The target is a DUF3782 domain-containing protein from the TACK group of archaea. The binder is a nanobody, numbered sequentially along its chain rather than by an antibody scheme. Every structure and binding effect described here is computed, not measured.

Target sequence: MLEIYKHALEERGIEPGRVEKFVYIDDGRYYRPGARIEVDVYIHDGKTYLLEVKPRAELEDVEWFYEKAQIVEKILGRKADKLIIVAVNIDREELERAEKLGIDAIYGAVIE

Starting nanobody sequence: EVQLVESGGGLVQAGGSLRLSCVASGISYHANATAWYRQPPGNERDWVATIMGGVSGRADSVKGRFTVSRDNAKNTLYLQMNSLEPEDTATYYCWDHQKSIWGQGTLVTVSS

Folding the sequences together gives this model.
Amino acid sequence: MLEIYKHALEERGIEPGRVEKFVYIDDGRYYRPGARIEVDVYIHDGKTYLLEVKPRAELEDVEWFYEKAQIVEKILGRKADKLIIVAVNIDREELERAEKLGIDAIYGAVIE
Amino acid sequence: EVQLVESGGGLVQAGGSLRLSCVASGISYHANATAWYRQPPGNERDWVATIMGGVSGRADSVKGRFTVSRDNAKNTLYLQMNSLEPEDTATYYCWDHQKSIWGQGTLVTVSS
Repeated sequence: MLEIYKHALEERGIEPGRVEKFVYIDDGRYYRPGARIEVDVYIHDGKTYLLEVKPRAELEDVEWFYEKAQIVEKILGRKADKLIIVAVNIDREELERAEKLGIDAIYGAVIE
Repeated sequence: EVQLVESGGGLVQAGGSLRLSCVASGISYHANATAWYRQPPGNERDWVATIMGGVSGRADSVKGRFTVSRDNAKNTLYLQMNSLEPEDTATYYCWDHQKSIWGQGTLVTVSS
């Protein structure tokens, strides 16, 4: 998935091979007991980027990503320098919502 | 097959210190244990501390007392526990966020 957008990621200072999956199992302190909080993380050269990778990104995906990102920031003890959604297809409404939340989007096509 | 093995638990007086270790076994894989959780007797497993990419966070209940660190050359995750309290009594588990695997646990008992 990330290999498709290697150039776009590199323009943002992200080496795709350094992106790692991060899973936190919540005990209720941030969201819900037993919740699996999963994002992709890039930490290199003092930069912390949080990513969500979806084949199709829908409105609920943007909202959930934003919430997860805030939790992960608390766990890691630092603010992300950038939040990024990477998708093959993204709904117009979701793209607009991502922009309002300050989430960068990398995508192939917008679904009207 | 990769397994995580915790060690360093035991009985300690309140105010004392312990250092837990978590070592990955399995020649074919390099486990990246990144977190400690604990399960107090009769209770659910709680998050304690996480380290990823040199960045670390820990639960408020252990802030200032516990430090997570990692020795990549030894493929070992550590938890330094200082100023131990009876409430720290639990089985401590390490966690690999990418492979989603748990260790077997090491018991820590803190007496008054």

The site centres on the target strand from Glu20 to Ile25, flanked by loop residues Asp27 and Arg29, strand residues Arg36 and Val41, and helical Ile75 and Leu76. The nanobody meets it with CDR2, CDR3 and framework residues. Each mutant is built from the best design so far, the incumbent, and compared with it.

The edit G57S is predicted to be strongly deleterious. Gly57, in CDR2, only grazes the target's Ile75, and with serine the complex has no reliable pose. So slight a contact explains little, though there may be no room for a side chain.

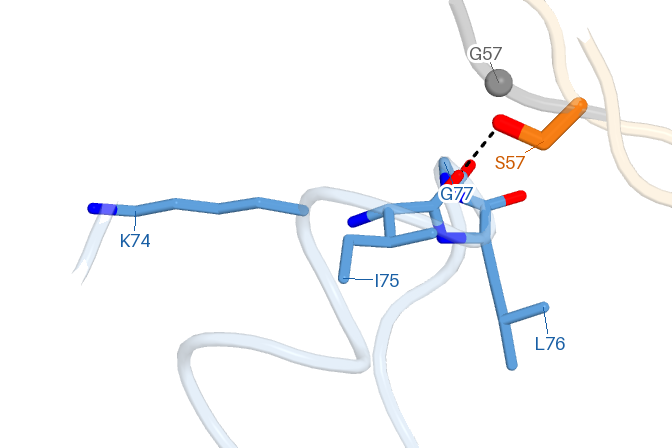
G57S near target residues Lys74 to Gly77, with the old side chain in gray, the new one in orange and the target's residues in blue. Only one of the repeated predictions is pictured each time, with dashes for its possible hydrogen bonds; the text goes by what most predictions agree on, which may be fewer bonds.

With Q98D, the nanobody is far less likely to bind, by the model. Gln98, in CDR3, rests against the target's Glu20, whereas the mutant finds no convincing placement. Aspartate is shorter and brings negative charge to an acidic neighbour, so repulsion is a plausible cause.

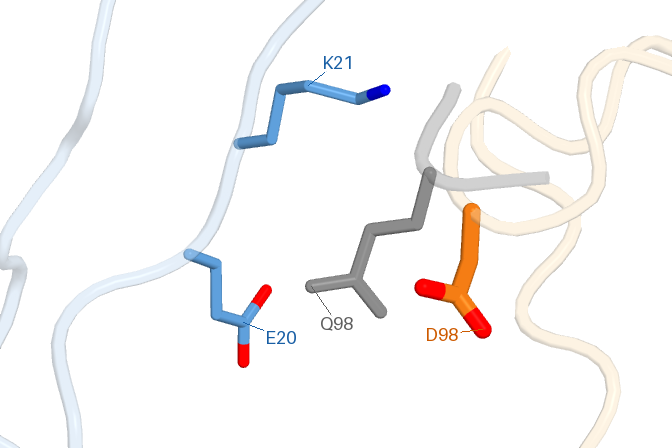
Q98D, laid onto the incumbent's pose, beside target Glu20 and Lys21.

The predicted effect of A59Q is positive, and this mutant becomes the incumbent. Ala59, in CDR2, hardly reaches the target's Arg29, but the longer glutamine packs against it. The nanobody's Asp46 also gains a salt bridge to Arg29, while its His97 loses a hydrogen bond to the backbone of target Lys21. Fuller engagement of the arginine probably accounts for the gain.

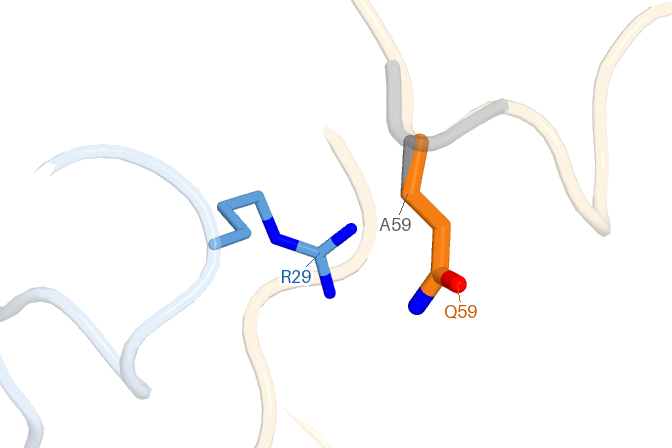
A59Q beside target Arg29.

H97I underperforms badly in silico. In the incumbent, His97 of CDR3 lies against the target's Phe22 and hydrogen-bonds to the backbone of Val23. Isoleucine has no polar side-chain atom to offer the strand, which may be why no dependable pose emerges.

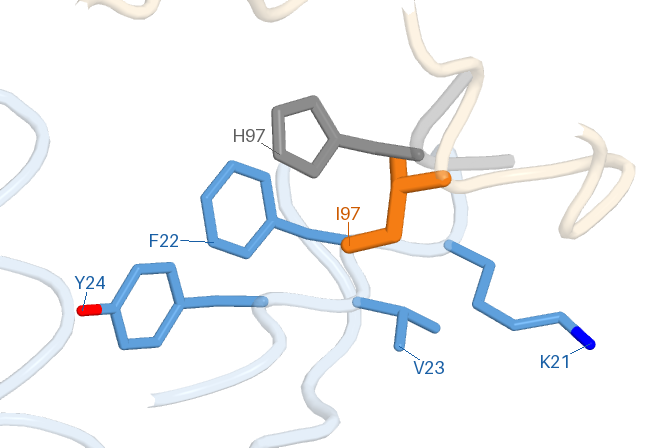
H97I, laid onto the incumbent's pose, along target Lys21 to Tyr24.

For H97W, the predicted effect is strongly negative. The histidine's contacts with target Phe22 and Val23 give way to an uncertain pose. Tryptophan can donate a hydrogen bond, so its bulk or geometry is the likelier problem.

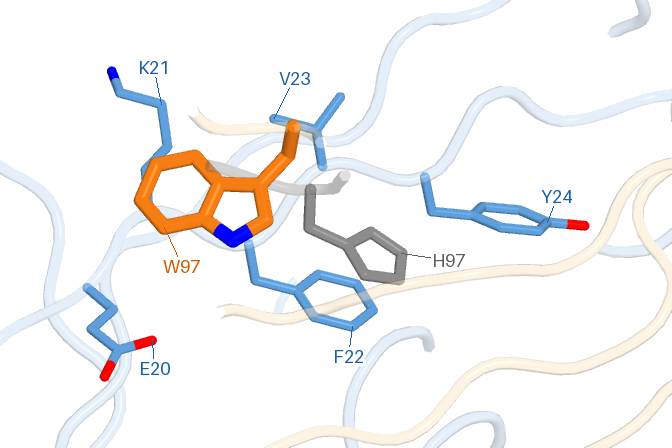
H97W along target Glu20 to Tyr24.

T50K makes binding much less likely, by the model. Thr50, in CDR2, sits against the target's Phe22 and Ile75, and the lysine mutant cannot be placed with confidence. A long, charged side chain presumably suits this hydrophobic patch poorly.

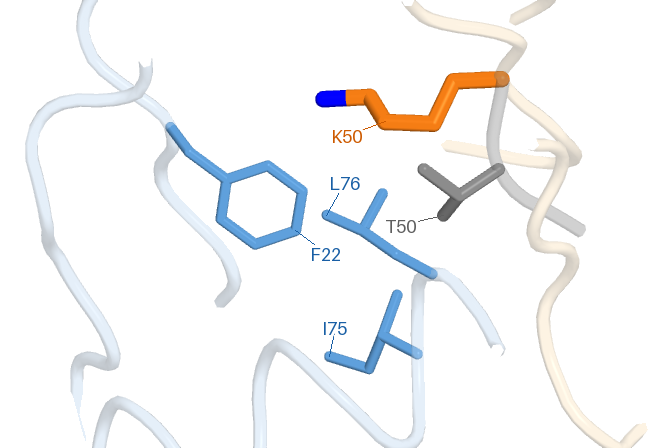
T50K near target Phe22, Ile75 and Leu76.

Together, G53S and Q59N are predicted to be highly deleterious. In CDR2, Gly53 brushes the target's Ile43 and Gln59 packs against Arg29, but the mutant has no trustworthy pose. Serine may crowd its surroundings, or asparagine may fall short of the arginine; the pair does not separate these possibilities.

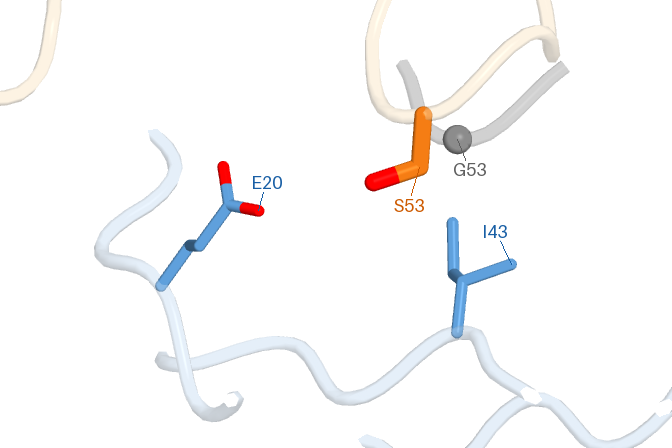
G53S near target Glu20 and Ile43.

The CDR3 pair W95M and H97Q outperforms the incumbent in silico and replaces it. Trp95 hydrogen-bonds to the backbone of target Val23 and packs against Val23 and Ile25, whereas methionine keeps only the Val23 packing. Gln97 retains the histidine's Phe22 contact and bond to the Val23 backbone, and adds packing against Val23. The nanobody's Gln98 now touches target Lys21 and hydrogen-bonds to its backbone, while Thr50 loses contact with target Ile75, and Met52 with Glu20. The flexible side chains may let CDR3 settle better along the strand, but neither edit can be credited alone.

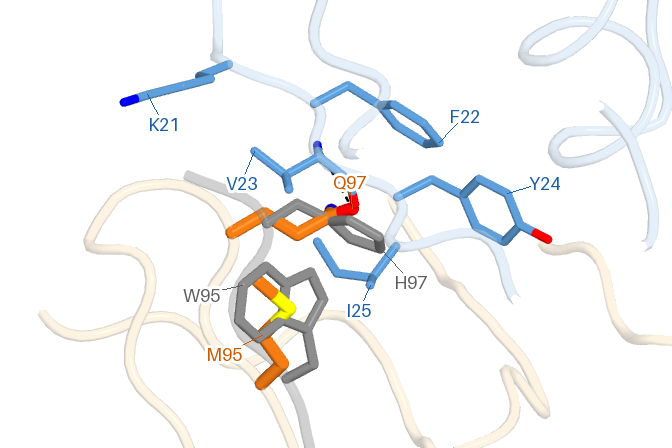
W95M and H97Q along target Lys21 to Ile25.

Q97Y has a large negative predicted effect. Gln97 fits against target Phe22 and Val23 while bonding to the strand's backbone, and tyrosine leaves the pose unresolved. Its rigid ring probably holds the hydroxyl too far out to make the same bond.

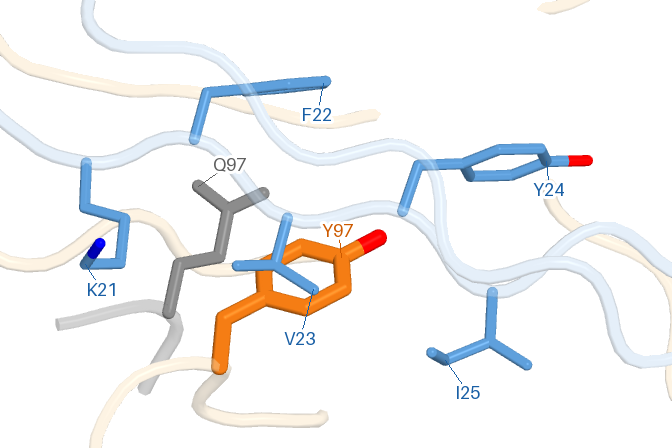
Q97Y along target Lys21 to Ile25.

The S100G mutant is less likely to bind, by the model. Ser100, in CDR3, hydrogen-bonds to the target's Arg36, while glycine makes no lasting contact. The small hydroxyl therefore appears useful.

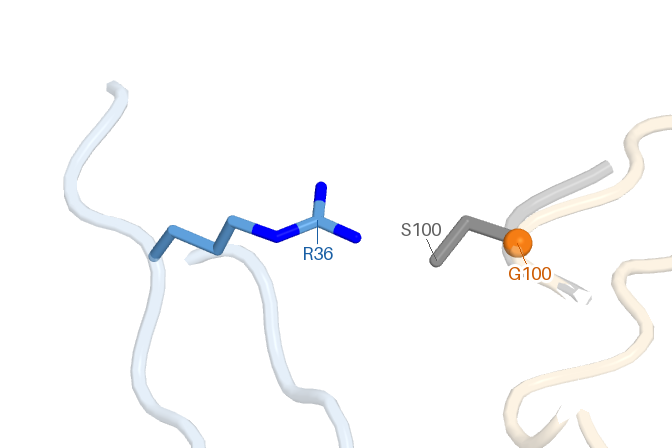
S100G beside target Arg36.

Combining V55A with Q97W is predicted to be severely deleterious. Val55, in CDR2, nestles against target Ile43, Leu76 and Arg78, Gln97 holds the strand at Phe22 and Val23, and the mutant lacks a credible pose. Alanine offers less hydrophobic surface, but tryptophan at 97 was already costly in an earlier background and could explain the result by itself.

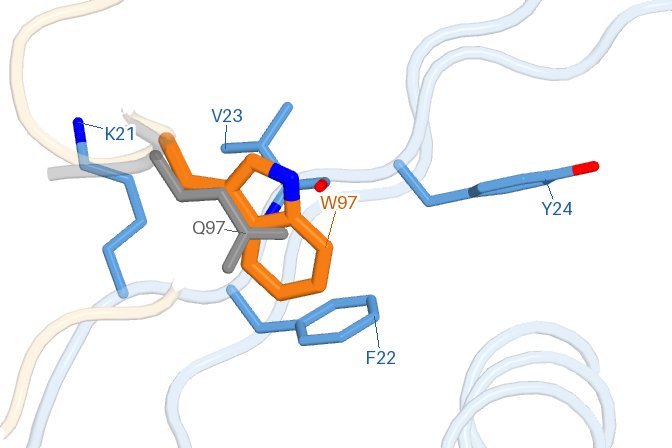
Q97W, laid onto the incumbent's pose, along target Lys21 to Tyr24.

Q97I falls far below the incumbent in silico. Glutamine's packing on target Phe22 and Val23 and its backbone bond give way to no settled arrangement. As when isoleucine replaced histidine, hydrophobic contact alone seems insufficient here.

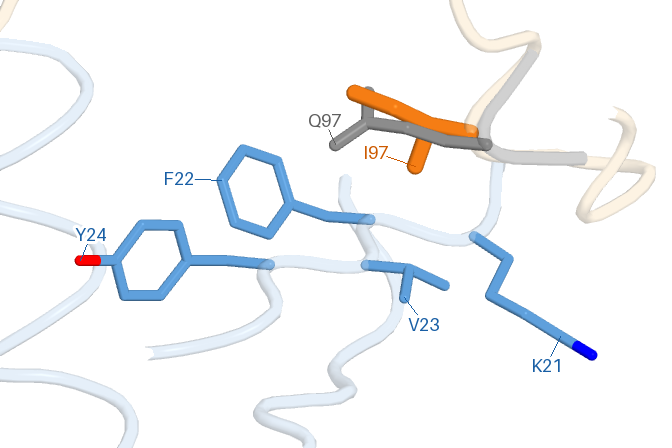
Q97I along target Lys21 to Tyr24.

With R58P and Q97E, the predicted effect is sharply negative. Arg58, in CDR2, only skims target Ile75, while Gln97 bonds to the Val23 backbone, and the mutant's pose is unreliable. Glutamate keeps glutamine's shape but loses its hydrogen-bond donor and adds charge, and proline may distort the nanobody's backbone. Either could be responsible.

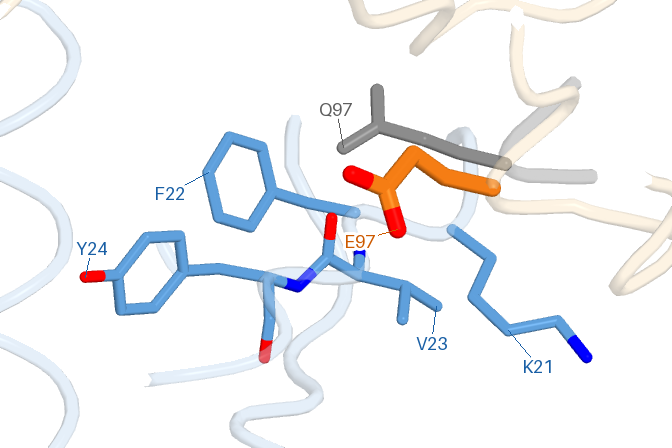
Q97E, laid onto the incumbent's pose, along target Lys21 to Tyr24.

V55L is predicted to be beneficial and is carried forward. Leucine touches the same target residues as valine: Ile43, Leu76 and Arg78. No new partner explains the gain, but the larger side chain may fill this mostly hydrophobic recess more completely.

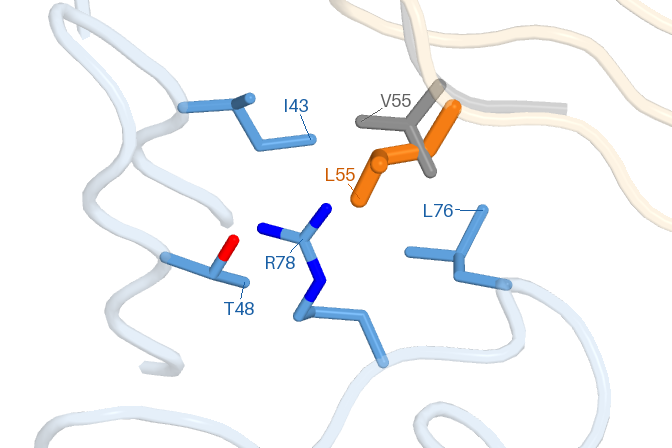
V55L among target Ile43, Thr48, Leu76 and Arg78.

G53A leaves the nanobody far less likely to bind, by the model. Gly53 makes only glancing contact with target Ile43, while Ala53 forms a hydrogen bond through its backbone to Glu20. The contacts do not explain the loss. Together with the mutant carrying serine here, it suggests that CDR2 needs glycine's small size or conformational freedom.

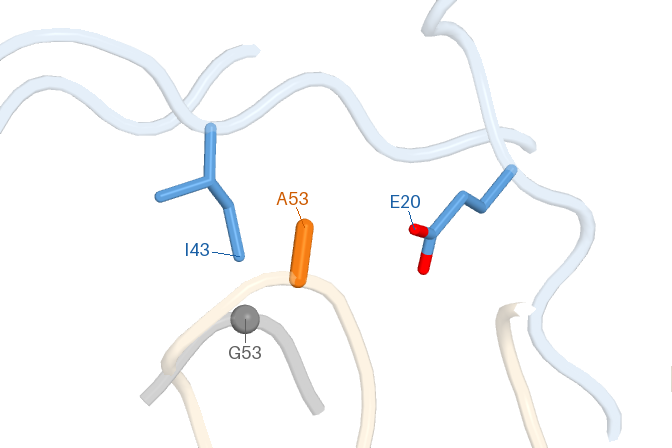
G53A near target Glu20 and Ile43.

S100R underperforms in silico. In place of serine's hydrogen bond to target Arg36, arginine packs against Val23 and forms a salt bridge with Glu38, but also brings its positive charge close to Arg36. That repulsion and the missing bond apparently outweigh the new contacts.

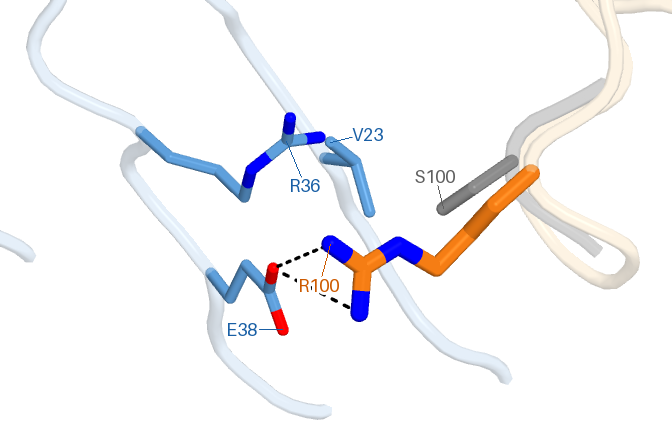
S100R near target Val23, Arg36 and Glu38.

The best design overall carries V55L, A59Q, W95M and H97Q. It far outperforms the starting nanobody in silico, although its predicted interface is only moderately confident.

Final nanobody sequence: EVQLVESGGGLVQAGGSLRLSCVASGISYHANATAWYRQPPGNERDWVATIMGGLSGRQDSVKGRFTVSRDNAKNTLYLQMNSLEPEDTATYYCMDQQKSIWGQGTLVTVSS

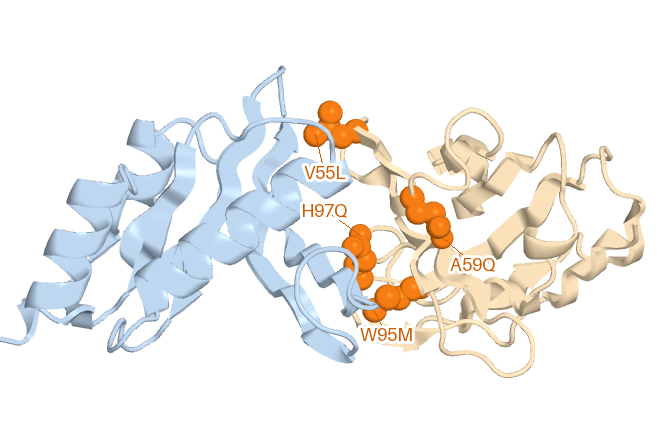
The whole final complex, with the target in pale blue, the nanobody in pale orange and the side chains that differ from the start as orange spheres.

Against this target, the predictions favor a binder that hydrogen-bonds to the backbone of the Glu20 to Ile25 strand and covers the hydrophobic surface beside it. The nanobody's Gln97, Gln98 and Tyr37 bond to the backbone at target Val23, Lys21 and Ile25, respectively. Position 97 appears to need a moderately sized, neutral hydrogen-bonding side chain, such as glutamine or histidine, rather than isoleucine or a large aromatic. Leucine is preferred to valine at 55, against target Ile43, Leu76 and Arg78. Further packing comes from the nanobody's Trp47, Met52, Met95 and Trp102, although none is tested in isolation.

At the polar edges, the predictions favor glutamine at 59 against target Arg29, which also pairs with the nanobody's Asp46, and serine at 100 for target Arg36. They favor keeping the nanobody's Gly53 and Gly57, and avoiding lysine at 50 beside target Phe22, aspartate at 98 beside Glu20, and arginine at 100 beside Arg36.